Side-chain preferences of a nanobody against a cyanobacterial HNH nuclease domain protein

An aspartate lay next to the last residue of the target chain, where two loops of a nanobody met it with both backbone and side chains. The target was an HNH nuclease domain-containing protein from Cyanobacteriota, possibly a single domain of it. All structures and changes in binding described here were predicted by computation, and none was observed in an experiment.

Target sequence: METNSADNLARLYGELFVLLQQEEKLRQETERKLEKAKAVIDPRKQFNNWLKTNSGQTWKRKQFELQGSMCAACKTSLRFEDAVVHHVLPLKDFGSAANKPENFKLLHPGCNLAIGTKIVDF

Starting nanobody sequence: EVQLVESGGGLVQAGGSLRLSCAASGFTVSSYRMGWYRQAPGKQRVVVASINSEGNTFYPDSVKGRFTISRDNAKNTVYLQMNSLKPEDTAVYYCAKLGRPNGDQSHWGQGTQVTVSS

Predicted structure:
Amino acid sequence: METNSADNLARLYGELFVLLQQEEKLRQETERKLEKAKAVIDPRKQFNNWLKTNSGQTWKRKQFELQGSMCAACKTSLRFEDAVVHHVLPLKDFGSAANKPENFKLLHPGCNLAIGTKIVDF
Amino acid sequence: EVQLVESGGGLVQAGGSLRLSCAASGFTVSSYRMGWYRQAPGKQRVVVASINSEGNTFYPDSVKGRFTISRDNAKNTVYLQMNSLKPEDTAVYYCAKLGRPNGDQSHWGQGTQVTVSS
């Protein structure tokens, strides 16, 4: 059984389209895997990922209660939804060693920016 | 008046050990976060160890496993045990009483020189 050149070209273009779609899927999956690997070695991404988990949010709520619903820096009222987690010992100096709950305090965003990476005694 | 006096620096061969002492007066070391910092020529002063009032200790990766901060509350003294010293540890080492977030200033000792020869 013979097929003409137009049918062969149409079939080839269809196969190429499928292959290009498969390549795009693989590329997207590779990018996801690379981003997961970067999170393993990047202390900031490790912290951000942990904070999104149920364990991280449970910790944040308990810490908020321990601080009496107040900013640890200025000792004034803090809304939970406004609370930022401050690393007492900064990531820039301590890396992933700074990602321990005993090293965290909840602050107003403005207080967090004002302290920056300075080490202070809370 | 707050005073911090470092001692125990000196010249040591690579791989050797030194113990630095920080005698404090005018405050109780166990009530505050204390730290050890170092400054190499031409570089910024950087932290190498910290101990909080609860006794928790913290180290950057560059010294973790080699340096140990401790305190003796009876002598009101903070220590830095430095093991497996490397030439890149050569610096002036400072003891610090860290300030509060409310703007209290940190207090520093005058420093003690540590020189590690190859």

That aspartate, target Asp121, formed hydrogen bonds with the binder's backbone at Arg33 in CDR1 and Gly99 in CDR3, and a salt bridge with binder Arg100. Elsewhere, binder Val47, Ser50, Phe58, Pro60 and Leu98 covered a largely hydrophobic surface that included target Leu89, Phe94 and Ile119. Each variant was made from the best design so far and ranked against it.

The first step changed serine 106 to aspartate in CDR3, where the serine had no steady contact with the target. The predicted effect was positive, and the mutation was carried forward. Asp106 formed a salt bridge with target Lys118, so the gain probably came from giving that lysine an oppositely charged partner.

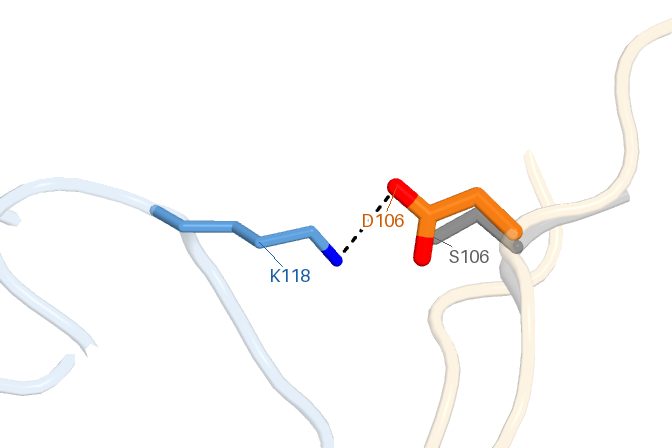
Serine 106 to aspartate beside target Lys118, with the old side chain in gray, the new one in orange and target residues in blue. Only one of the repeated predictions is pictured each time, with dashes for its possible hydrogen bonds; a bond that most other predictions lack is treated as absent in the text.

The second step combined glutamine 105 to leucine with aspartate 106 to asparagine. Of these CDR3 residues, the glutamine had no lasting target contact and the aspartate paired with target Lys118. Predicted affinity was lower, and neither mutation was kept. Leu105 found no partner, while Asn106 only grazed target Ile119, making the lost salt bridge the likelier cause.

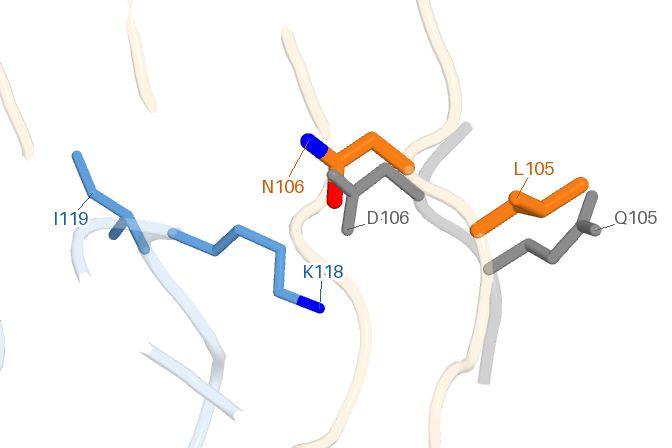
Glutamine 105 to leucine and aspartate 106 to asparagine, with target Lys118 and Ile119.

In the third step, aspartate 106 to glycine removed the side chain that paired with target Lys118. This was expected to hurt greatly, so the aspartate stayed. The nanobody could no longer be placed reliably on the target. Besides lacking the charge, glycine may have made the loop too flexible.

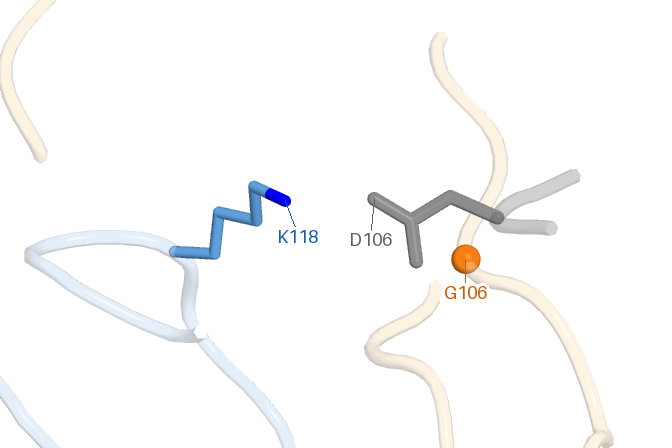
Aspartate 106 to glycine, with target Lys118.

The fourth step changed serine 50 to tryptophan and tyrosine 59 to isoleucine, both in CDR2. The serine rested against target Leu89, and the tyrosine brushed target Phe94 and Ala97. The predicted effect was strongly negative, and the pair was dropped. No dependable arrangement of the complex emerged. Tryptophan may have been too large for the space around the serine, although the two mutations were not separated.

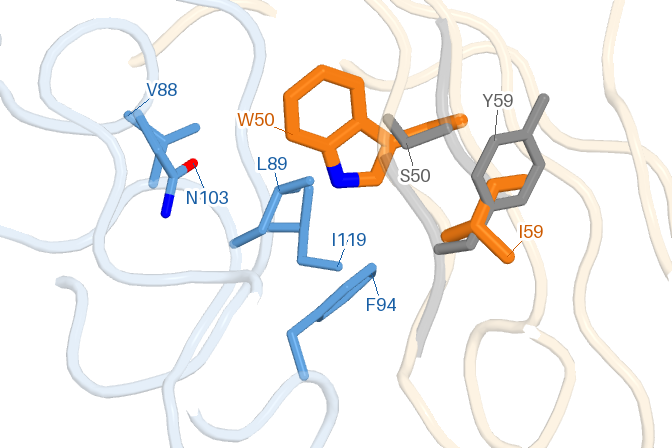
Serine 50 to tryptophan and tyrosine 59 to isoleucine, overlaid on the earlier design's pose, with target Val88, Leu89, Phe94, Asn103 and Ile119.

The fifth step, proline 101 to serine, replaced a CDR3 residue that lay against target Ala73, Val120 and Phe122. Predicted affinity was far lower, and the proline was retained. The variant's binding position was uncertain. Proline offers a nonpolar ring and restricts the backbone, and a small polar residue probably replaced neither function.

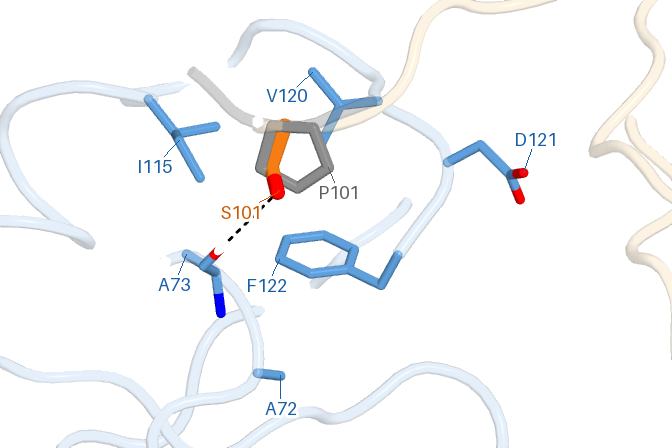
Proline 101 to serine, with target residues including Ala73, Ile115, Val120 and Phe122.

The sixth step joined glycine 99 to aspartate with aspartate 106 to leucine. The glycine shared a backbone hydrogen bond with target Asp121, and the aspartate paired with target Lys118. Together the mutations were expected to hurt severely, and both were discarded. With no trustworthy complex to inspect, the cause could only be inferred: one removed a salt bridge, while the other may have brought negative charge too near target Asp121.

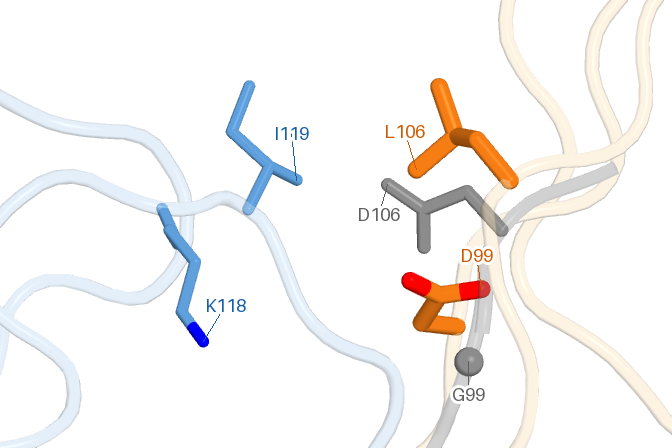
Glycine 99 to aspartate and aspartate 106 to leucine, with target Lys118 and Ile119.

The seventh step changed arginine 33 to phenylalanine in CDR1, where the arginine lay along target Asp121 and made a backbone hydrogen bond to it. The predicted effect was negative, so the arginine remained. Phe33 kept both interactions and also reached target Val88, Leu89 and Ile119, while binder Asn102 gained a hydrogen bond to the backbone of target Ala73. The extra contacts apparently did not compensate for losing a positive charge beside an acidic residue.

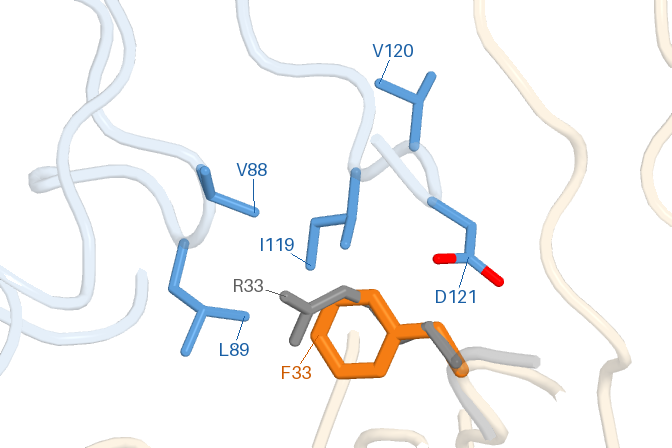
Arginine 33 to phenylalanine, with target Val88, Leu89, Ile119, Val120 and Asp121.

The eighth step changed aspartate 106 to asparagine alone, again altering the partner of target Lys118. Predicted affinity was lower, and the variant was set aside. The salt bridge gave way to a glancing contact with target Ile119. Because asparagine resembles aspartate in size but is neutral, the comparison pointed to charge as the useful property.

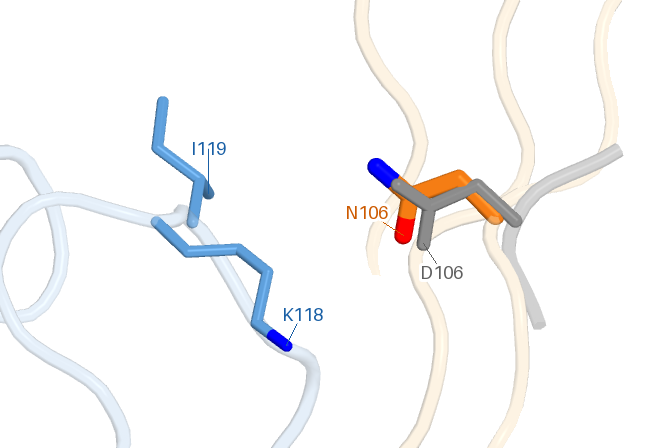
Aspartate 106 to asparagine, with target Lys118 and Ile119.

In the ninth step, serine 31 to isoleucine altered a CDR1 residue that only skimmed target Asp121. Predicted affinity was essentially unchanged, and the mutation was not adopted. Ile31 remained just as peripheral, which may explain the indifference, although binder Asn56 gained a contact with target Glu102.

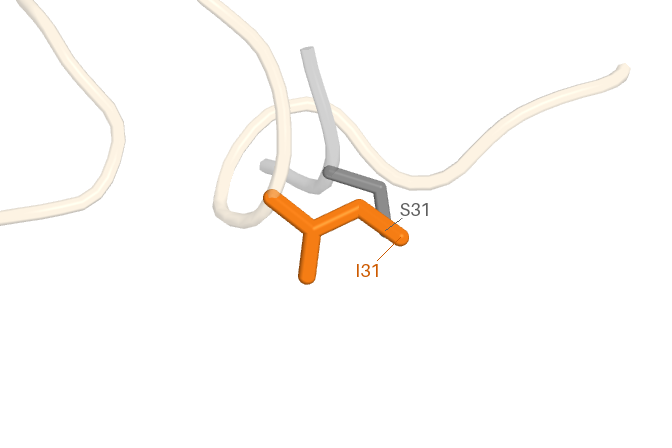
Serine 31 to isoleucine, with no target residue near enough to be drawn.

The tenth step changed arginine 33 to proline, at the position that held target Asp121 through packing and a backbone hydrogen bond. The mutation was expected to hurt a great deal and was rejected. No reliable binding geometry was obtained. Proline lacks arginine's length, charge and backbone amide hydrogen, and any of these losses could have contributed.

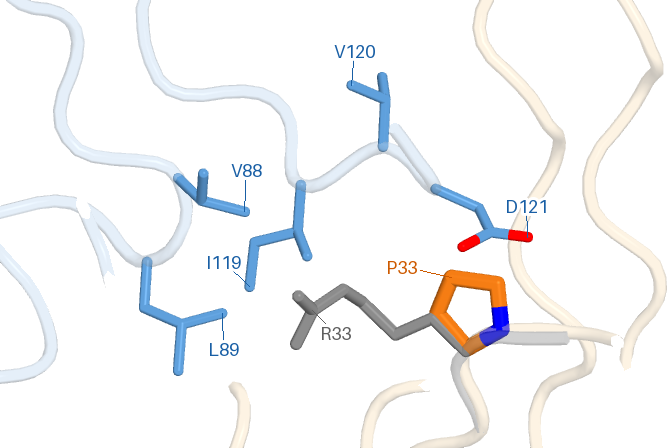
Arginine 33 to proline, overlaid on the earlier design's pose, with target Val88, Leu89, Ile119, Val120 and Asp121.

The eleventh step paired serine 50 to tyrosine with tyrosine 59 to leucine. The old residues respectively sat against target Leu89 and lightly touched target Phe94 and Ala97. Predicted affinity was much lower, and neither mutation was taken forward. The complex was poorly defined, as in the variant carrying tryptophan, again suggesting limited room for an aromatic ring at binder position 50.

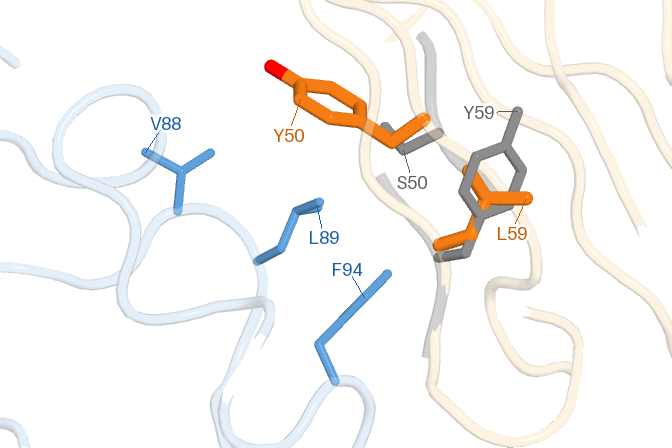
Serine 50 to tyrosine and tyrosine 59 to leucine, with target Val88, Leu89 and Phe94.

The twelfth step changed arginine 100 to glycine and proline 101 to isoleucine in CDR3. The arginine formed a salt bridge with target Asp121, and the proline met target Ala73, Val120 and Phe122. A large negative effect was predicted, so both original residues stayed. The variant could not be positioned with confidence. Losing a charge pair and a backbone restraint together may have disordered the loop, but their shares could not be assigned.

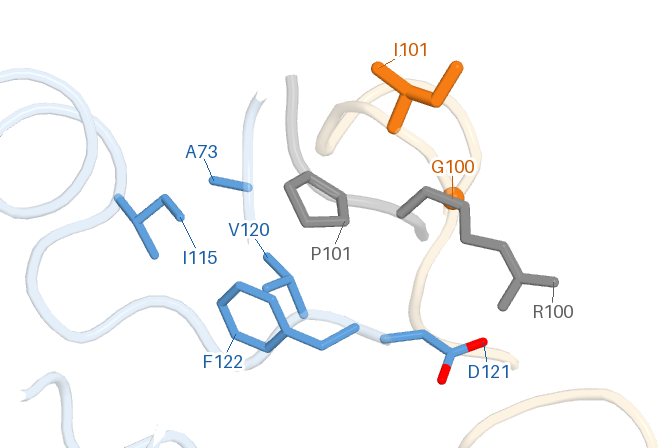
Arginine 100 to glycine and proline 101 to isoleucine, overlaid on the earlier design's pose, with target Ala73, Ile115, Val120, Asp121 and Phe122.

The thirteenth step combined serine 50 to tyrosine, beside target Leu89, with leucine 98 to tyrosine, where CDR3 rested on target Ile119. The pair was expected to hurt badly and was not kept. No convincing complex resulted. Every variant with a large ring at binder position 50 had fared poorly, consistent with crowding, though each carried another mutation that could have been responsible.

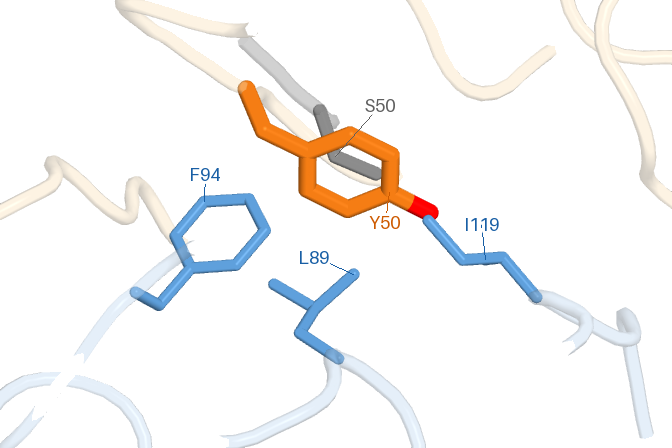
Serine 50 to tyrosine, with target Leu89, Phe94 and Ile119.

The fourteenth step, tyrosine 59 to aspartate, replaced the CDR2 residue at the fringe of target Phe94 and Ala97. The predicted effect was about neutral, and the tyrosine was left in place. Asp59 made only faint contact with target Phe94. Tolerance of so different a side chain suggested that the earlier losses involving binder positions 50 and 59 owed more to position 50.

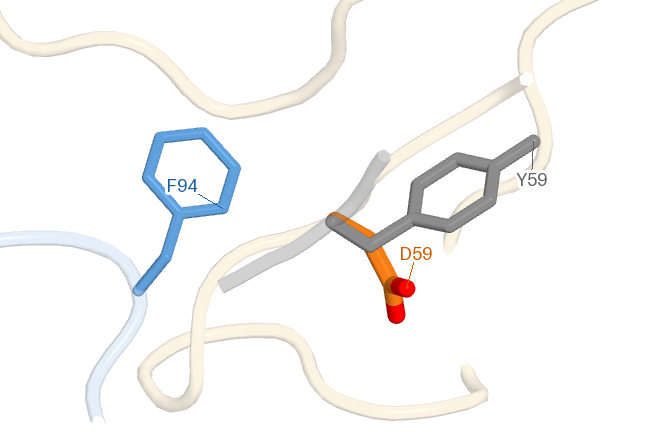
Tyrosine 59 to aspartate, with target Phe94.

The fifteenth step changed asparagine 102 to tyrosine in CDR3, where the asparagine scarcely reached target Ala73. Predicted affinity was higher, and Tyr102 joined Asp106 in the best design so far. The tyrosine lay against target Ala73, Cys74 and Cys111, and neighbouring binder Pro101 gained contact with target Ile115. The ring probably helped by covering a nonpolar patch that the shorter amide had left exposed.

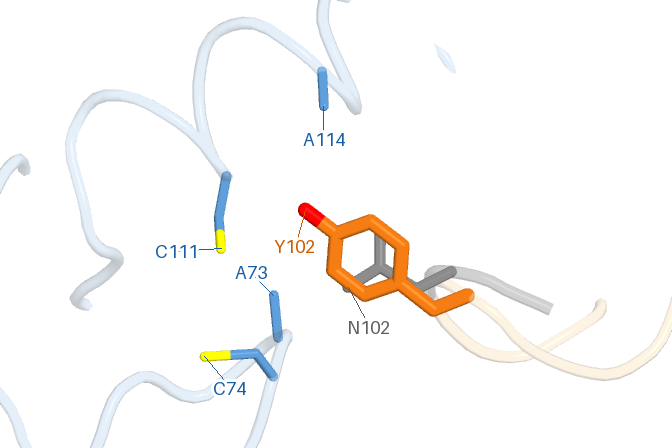
Asparagine 102 to tyrosine, with target Ala73, Cys74, Cys111 and Ala114.

In the sixteenth step, arginine 33 to serine shortened the CDR1 side chain lying along target Asp121. The predicted effect was sharply negative, and arginine was again retained. The nanobody's placement became unreliable. Serine can still make a backbone hydrogen bond, so the side chain itself seemed to matter: bulky phenylalanine had substituted in part, whereas the smaller serine and proline had not.

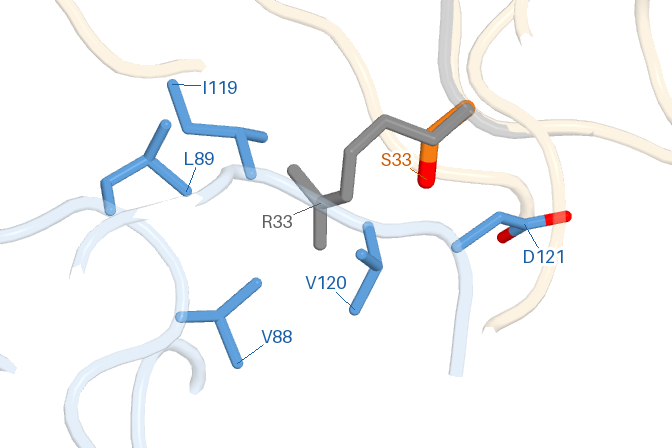
Arginine 33 to serine, overlaid on the earlier design's pose, with target Val88, Leu89, Ile119, Val120 and Asp121.

The seventeenth step changed tyrosine 32 to arginine in CDR1 and asparagine 56 to histidine in CDR2. The tyrosine grazed target Asp121, and the asparagine by then rested against target Glu102. The pair was expected to help, and both were carried forward. Arg32 formed a salt bridge with target Asp121, while His56 kept the contact with target Glu102. The new charge pair offered a plausible explanation, but neither mutation was tested alone.

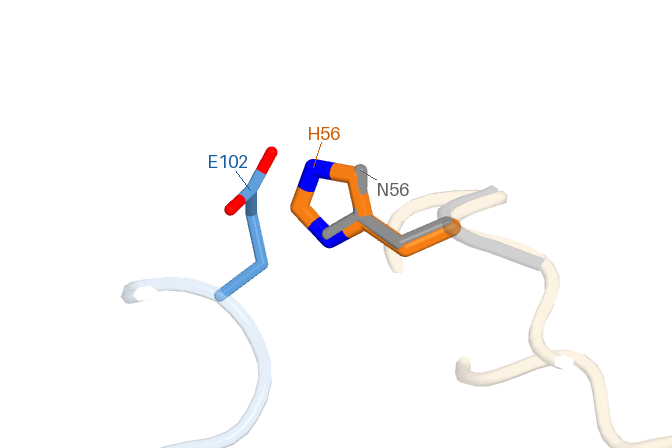
Asparagine 56 to histidine, with target Glu102.

The eighteenth step, tyrosine 102 to phenylalanine, removed the hydroxyl from the ring covering target Ala73, Cys74 and Cys111. Predicted affinity stayed about level, and the tyrosine was kept. Phe102 preserved those contacts and also met target Ala114 and Ile115, suggesting that the ring mattered more than its hydroxyl.

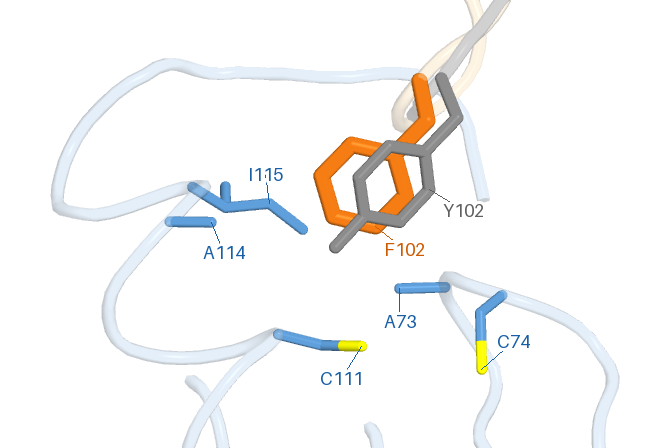
Tyrosine 102 to phenylalanine, with target Ala73, Cys74, Cys111, Ala114 and Ile115.

The best design overall came from the seventeenth step, and its predicted affinity was far higher than that of the start, with a confidently modelled interface. It carried tyrosine 32 to arginine, asparagine 56 to histidine, asparagine 102 to tyrosine and serine 106 to aspartate.

Final nanobody sequence: EVQLVESGGGLVQAGGSLRLSCAASGFTVSSRRMGWYRQAPGKQRVVVASINSEGHTFYPDSVKGRFTISRDNAKNTVYLQMNSLKPEDTAVYYCAKLGRPYGDQDHWGQGTQVTVSS

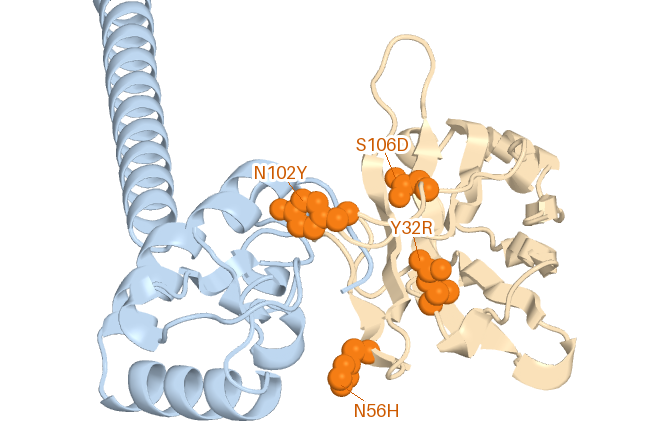
The whole final complex, with the target in pale blue, the binder in pale orange and side chains that differ from the start as orange spheres.

Taken together, the predictions favored a binder that surrounded target Asp121 with arginines at positions 32, 33 and 100, preserved the backbone hydrogen bonds at 33 and 99, and offered target Lys118 a negative charge at 106. They also favored proline at binder position 101 and an aromatic ring at 102, over target Ala73, Cys74 and Cys111. Binder Val47, Phe58, Pro60 and Leu98 supplied hydrophobic packing and His56 met target Glu102, though none was varied alone. Binder positions 31 and 59 tolerated the single substitutions tried. The changes to avoid were neutralizing position 106, replacing Arg33 or Pro101, and probably putting a large ring at position 50. Added contact alone did not ensure higher predicted affinity, particularly where it came at the cost of a complementary charge.